Biochemist: The target is ribosomal protein S18-alanine N-acetyltransferase from Armatimonadota: MNSIIEPLSIEPMLPSDLAAVLNIDRLCYTSPWFSGVYETELSNRSASYFVARQKEMVAGYAGLWVIREQANLTTLAVHPSYQKRKIGERLLITVLEEAHYRGANHMTLEVRENNRAAQNLYRKYGFQETATRRKYYVDNGENAVVMWAEDLRSPQFQHWIAQQKQALEELYRRARTE

The starting design is a 78-residue minibinder: MKKKKKKKDSKNERISKKFAENLPLVIEELYPILMARGGKVDTEEVKKLFKKFKEAKKNNDFMEIIDVFLELIAAFRR

Backbone model:
């Protein structure tokens, strides 16, 4: 069992990552973006995109927009073969850190009503349900749950985020030495 | 309309209003960004959504303001 024993890196998404990102996009979403969309997003000054790597392979990615004090998680996906290694959680921490760095105090996201694992992860990080958008996802007509986190600037929240990040980094570090 | 609310629904309603109170300035700044992208965004849809926003803001329709914000974000993905 080789669970999460591999080192993990998080880096800004580059154009050279797009083939791997598009592959994951198609595996995780039924309405994937074209490469042109990602190319536009990589030059979008209001946006930031990141990739997670293990063994030089893109294992997942995430992105956000920040406008004034409002952030929106635009995408977060982990390749099916790399799931259950806490990579989604590590990417979410990076997105929350970037939102804070850019001055955001609030973040929103949309998630499939039936994606309970993602919803539980978001609740762990302070997101609360605020609305349901009926038939939001065009592929199958699934509802979206809208979730919102506030007070991202609070010292208590930032300290808690830092503790979670440290715990994850120690987990990946210990796996490398063993 | 008159939908019966439960205690959990009351908490979520309060969160939704607080969420919506921050959005008008964000929507006003997001609009020109989307309009400047031209052919990569359906600008007629974005204009229609902004008109809905202005009406929702006038009517203090918090759920509609949230809906417009989310549709503006989604317009980019098309």
């Amino acid at each position: 069992m080789n669970s999460i024993i591999e080192p993990l890196s998080i880096e800004p998404m580059l154009p050279s990552d797009l083939a791997a990102v598009l592959n994951i996009d198609r595996l995780c979403y039924t309405s994937p973006w074209f490469s042109g969309v990602y190319e536009t997003e990589l030059s979008n000054r209001s946006a930031s995109y990141f990739v997670a790597r293990q063994k030089e392979m893109v294992a997942g990615y995430a992105g956000l927009w920040v406008i004034r004090e409002q952030a929106n998680l635009t995408t977060l996906a982990v390749h099916p073969s790399y799931q259950k290694r806490k990579i989604g959680e590590r990417l979410l921490i990076t997105v929350l850190e970037e939102a804070h760095y850019r001055g955001a105090n609030h973040m929103t996201l949309e998630v499939r009503e039936n994606n309970r694992a993602a919803q539980n992860l978001y609740r762990k990080y302070g997101f609360q349900e605020t609305a349901t958008r009926r038939k939001y996802y065009v592929d199958n007509g699934e509802n979206a749950v809208v979730m919102w986190a506030e007070d991202l600037r609070s010292p208590q929240f930032q300290h808690w985020i830092a503790q979670q990040k440290q715990a994850l980094e120690e987990l990946y570090r210990r796996a490398r030495t063993e | 309309m008159k939908k019966k609310k439960k205690k959990k629904d009351s908490k979520n309603e309060r969160i939704s209003k607080k969420f919506a109170e921050n959005l008008p300035l964000v929507i006003e700044e997001l609009y020109p960004i989307l309009m400047a992208r031209g052919g990569k965004v359906d600008t007629e849809e974005v204009k229609k959504l902004f008109k809905k926003f202005k009406e929702a803001k006038k009517n203090n329709d918090f759920m509609e303001i949230i809906d417009v914000f989310l549709e503006l974000i989604a317009a980019f993905r098309r």

Where do they meet?

Structural biologist: The binder's first and third helices and adjoining loops cover target strands bearing Trp65, His106, Thr108, Arg133, Trp148 and Glu150, and reach nearby Trp33 and Glu41. All structures and binding effects here come from computer models, not measurements.

Biochemist: The opening round changes binder Phe19 to Arg, Phe76 to Val and Arg78 to Lys. What did they touch?

Structural biologist: Phe19 rests on target Thr108 and Trp148, Phe76 on Trp33, Glu41 and Trp65, and Arg78 has no lasting partner. The set is predicted to be tolerated, and the starting design remains the running best. Arg19 keeps Trp148 and pairs with target Glu150, perhaps offsetting lost packing, since Val76 reaches only Trp65.

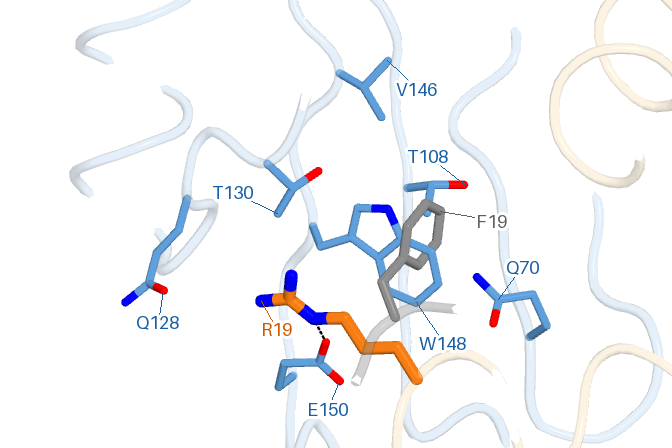
Phe19 to Arg near target Trp148 and Glu150, with the old side chain gray, the new orange and target residues blue. Throughout, dashed lines are the polar contacts of just the one model drawn; a bond that most other predictions lack is treated as absent in the text.

Biochemist: What about Phe19 to Arg and Arg78 to Lys with Asn22 to Arg and Ile73 to Met?

Structural biologist: Asn22 lies against target His106, and Ile73 against Trp65 and Asn72. Predicted binding is improved, so all four enter the running best. Both new arginines form salt bridges with target Glu150, Arg22 hydrogen-bonds to His106, and Met73 keeps the same partners. Charge pairing plausibly helps, though no substitution is isolated.

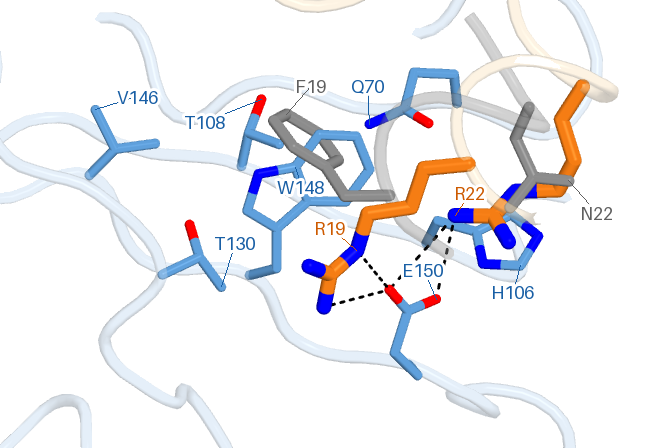
Phe19 to Arg and Asn22 to Arg beside target His106, Trp148 and Glu150.

Biochemist: Next come Leu34 to Asn, Leu70 to Gln, Phe76 to His and Arg77 to Pro.

Structural biologist: Leu34 and Phe76 both touch target Trp65, Leu70 meets Val146, and Arg77's partners include Thr74 and Glu110. This is predicted to be severely damaging. No reliable bound arrangement emerges, possibly because several hydrophobic contacts turn polar while proline constrains the backbone.

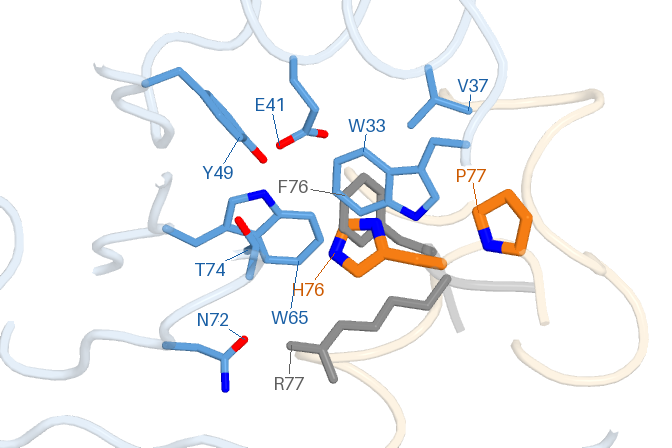
Phe76 to His and Arg77 to Pro near target Trp33, Trp65 and Thr74.

Biochemist: And Leu34 to Asn with Arg37 to Glu, Asp67 to Phe and Phe69 to Trp?

Structural biologist: Besides Leu34's contact, Arg37 pairs with target Glu41, Asp67 with Arg133, and Phe69 leans on Gln70. The variant comes out far behind in the prediction, with no trustworthy placement. Glu37 could repel Glu41 and the larger rings could crowd the interface, but the causes are inseparable.

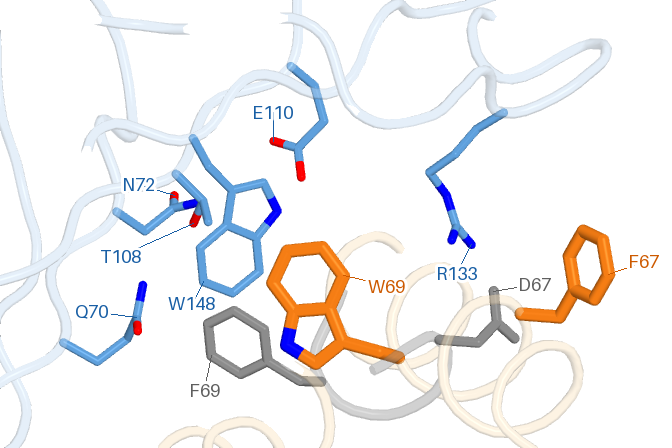
Phe69 to Trp and Asp67 to Phe, laid onto the earlier pose near target Gln70, Thr108 and Arg133.

Biochemist: How does Ile66 to Asn fare alone?

Structural biologist: Ile66, in the third helix, only grazes target Trp148. Predicted binding is reduced. Asn66 grazes it too, so contacts explain little; asparagine may support the helix less well.

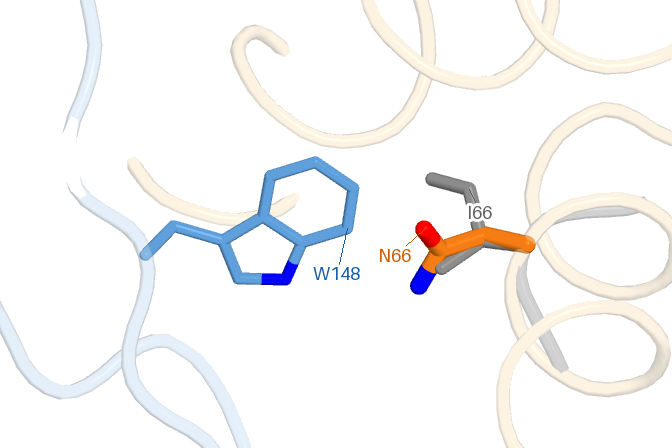
Ile66 to Asn near target Trp148.

Biochemist: What about Phe69 to Tyr?

Structural biologist: Phe69 sits against target Gln70. The substitution is predicted to be advantageous and joins the running best. Tyr69 keeps that contact and adds packing and a hydrogen bond with target Thr108, suggesting its hydroxyl suits this polar patch.

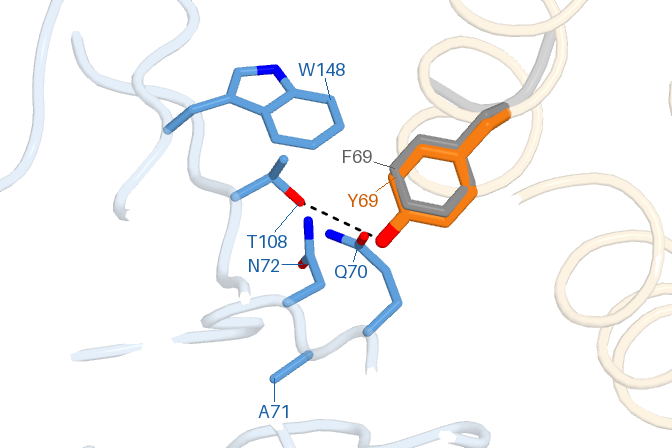
Phe69 to Tyr beside target Gln70 and Thr108.

Biochemist: Now Arg19 to Glu, Leu25 to Ile and Arg37 to Phe?

Structural biologist: Arg19 pairs with target Glu150, Leu25 touches Arg68, and Arg37 pairs with Glu41. Together they come out behind in the prediction. Ile25 keeps its partner and Phe37 packs broadly, but both salt bridges vanish, as does Arg22's. Glu19 sits near target Glu150, so repulsion probably contributes.

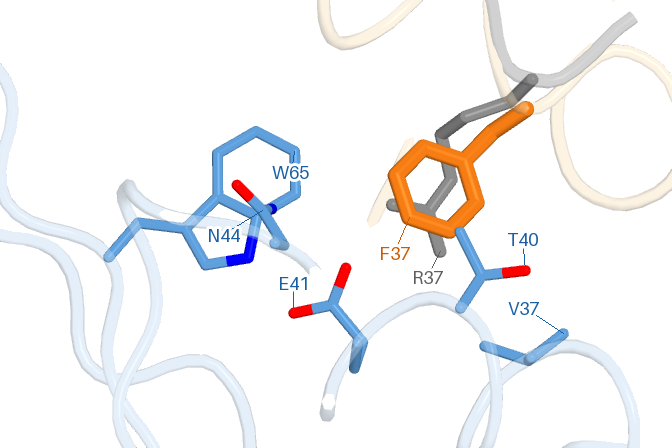
Arg37 to Phe among target Val37, Thr40, Glu41 and Trp65.

Biochemist: And Arg19 to Lys by itself?

Structural biologist: Arg19 lies on target Trp148 while pairing with Glu150. Predicted binding is essentially unchanged, and arginine stays. Lysine keeps both interactions, suggesting either long, positive side chain serves.

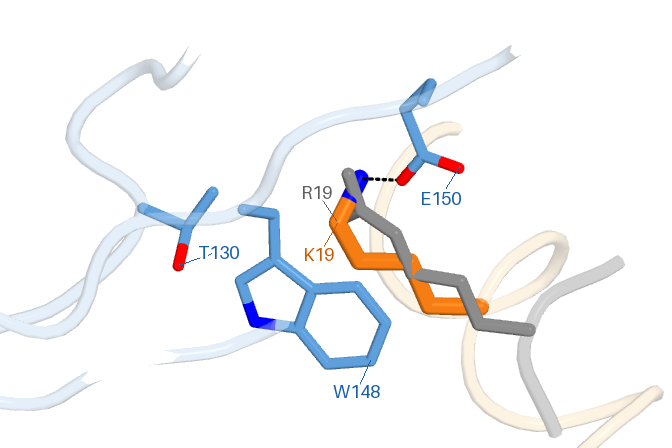
Arg19 to Lys beside target Trp148 and Glu150.

Biochemist: What follows from Arg22 to Gln, Leu30 to Phe and Leu70 to Lys?

Structural biologist: Arg22 engages target His106 and Glu150, Leu30 touches Trp65 and Ile67, and Leu70 touches Thr108 and Val146. Predicted binding is sharply reduced, and the models settle on no convincing complex. A lost salt bridge, extra bulk or a charge against Val146 could each be responsible.

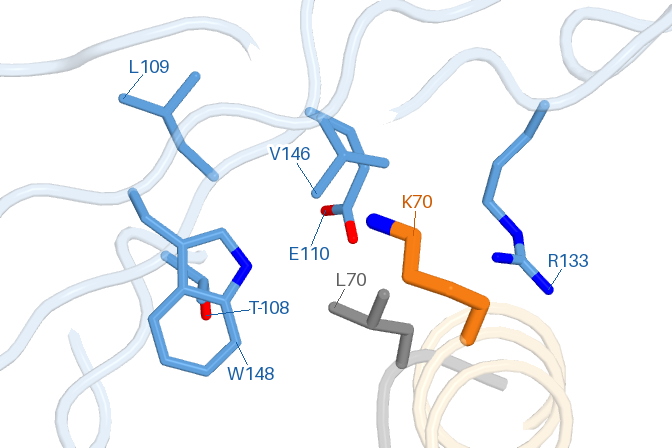
Leu70 to Lys, laid onto the earlier pose near target Thr108, Arg133 and Val146.

Biochemist: How about Glu71 to Asp?

Structural biologist: Glu71 lies along target Arg133 and forms a salt bridge with it. Aspartate comes out ahead in the prediction and is carried forward. The bridge persists and binder Leu70 now touches Arg133, so the shorter acid may allow a closer fit.

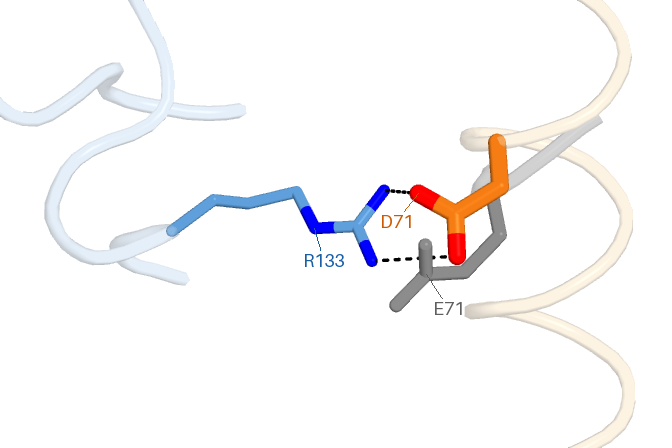
Glu71 to Asp beside target Arg133.

Biochemist: Then Arg37 to Met, Ala74 to Asp, Phe76 to Ile and Arg77 to Lys?

Structural biologist: Arg37 pairs with target Glu41, Ala74 touches Tyr136, Phe76 spans Trp33 to Trp65, and Arg77 pairs with Glu110. The combination is predicted to be tolerated but is not kept. Met37 loses the bridge, Ile76 retains only Trp65, and Lys77 keeps Glu110. Asp74 gains target Arg133 yet approaches negative Glu110. Gains and losses may cancel.

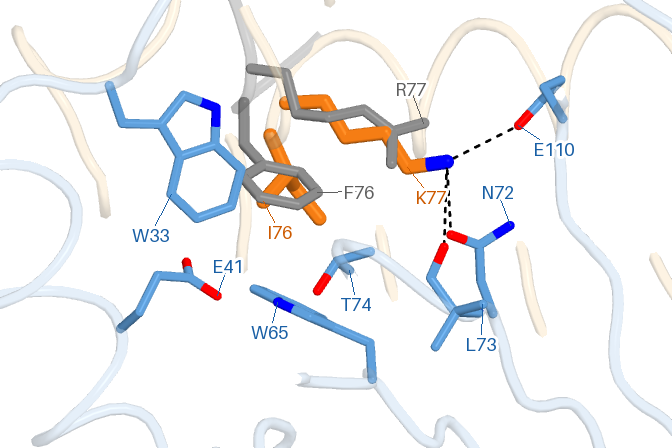
Arg77 to Lys and Phe76 to Ile near target Trp33, Trp65 and Glu110.

Biochemist: What does Phe76 to Tyr do?

Structural biologist: Phe76 nestles among target Trp33, Val37, Glu41, Trp65 and Thr74. The substitution is predicted to be damaging. Tyr76 hydrogen-bonds to Glu41, Tyr49 and Trp65 but leaves Val37. Those bonds may not repay the cost of stripping water from the hydroxyl.

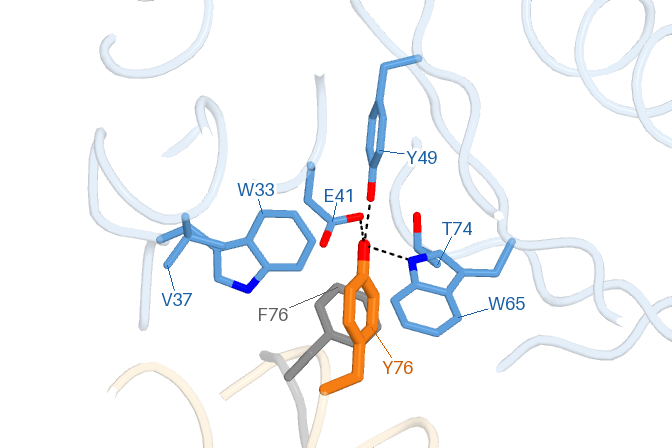
Phe76 to Tyr among target Val37, Glu41, Tyr49 and Trp65.

Biochemist: And Arg22 to Gln, Met73 to Ser and Phe76 to Arg?

Structural biologist: Arg22 engages target His106 and Glu150, Met73 covers Trp65 and Asn72, and Phe76 occupies that same pocket. This falls far behind in the prediction. Gln22 loses Glu150, Ser73 leaves Trp65, and Arg76 gives up Trp33, Val37 and Glu41. Thinner hydrophobic packing is a likely contributor.

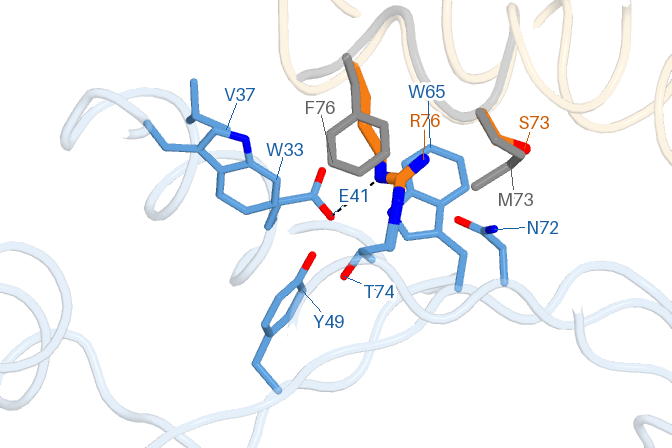
Phe76 to Arg and Met73 to Ser near target Trp33, Trp65 and Asn72.

Biochemist: What of Ile15 to Lys, Asp67 to Ile and Arg77 to Ser?

Structural biologist: Ile15 now has no regular partner, Asp67 just brushes target Arg133, and Arg77 contacts Trp33, Thr74 and Glu110. Predicted binding is improved, and all three enter the running best. Binder Lys15 and Ile67 only skim the target, while Ser77 retains just Trp33. The contacts don't explain the gain.

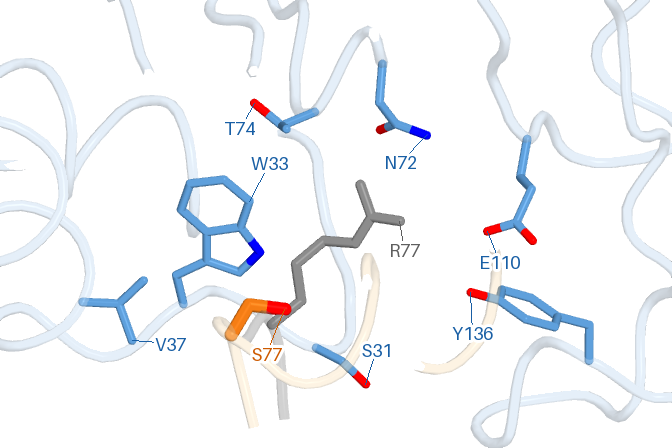
Arg77 to Ser near target Trp33, Thr74 and Glu110.

Biochemist: And Tyr31 to Lys?

Structural biologist: Tyr31, in the first helix, makes no sustained target contact. The substitution is predicted to be highly damaging. Lys31 makes none either, but binder Arg19 loses target Thr130 and Phe76 loses Val37. Tyrosine may brace the binder's own fold.

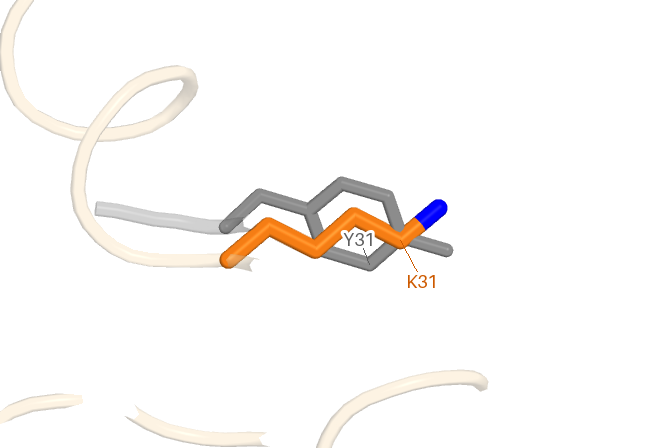
Tyr31 to Lys, with no target residue close enough to draw.

Biochemist: Which design is best overall?

Structural biologist: The one from the Lys15, Ile67 and Ser77 round, which comes out far ahead of the start in the prediction, with a confidently modelled interface: MKKKKKKKDSKNERKSKKRAERLPLVIEELYPILMARGGKVDTEEVKKLFKKFKEAKKNNDFMEIIIVYLDLMAAFSK

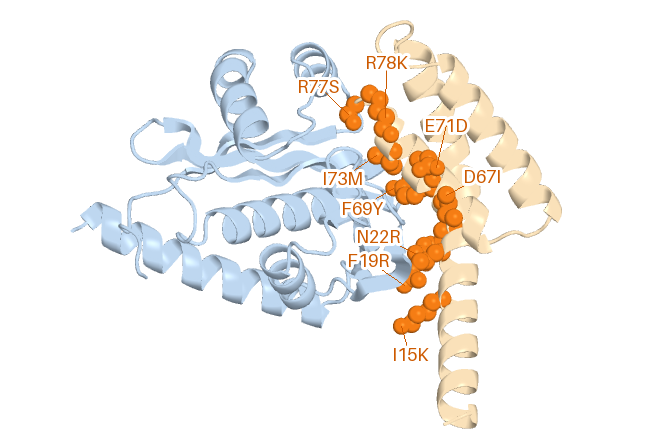
The final complex, with the target pale blue, the binder pale orange and side chains differing from the start as orange spheres.

Biochemist: So what does this target want?

Structural biologist: The predictions favor long, positive side chains at binder positions 19 and 22, facing target Glu150, Trp148 and His106. They favor aspartate at 71 against Arg133, and tyrosine at 69 beside Gln70, although its Thr108 hydrogen bond is absent from the final model. Hydrophobic binder residues Leu30, Met73 and Phe76 cover target Trp65, and Leu70 covers Val146, while binder Glu29 and Arg37 pair with Arg68 and Glu41.

They disfavor tyrosine at 76 and, judging only from combined substitutions, an acid at 19 or polar residues at 34, 70 and 73. They also favor keeping binder Tyr31 and Ile66, despite little or no target contact.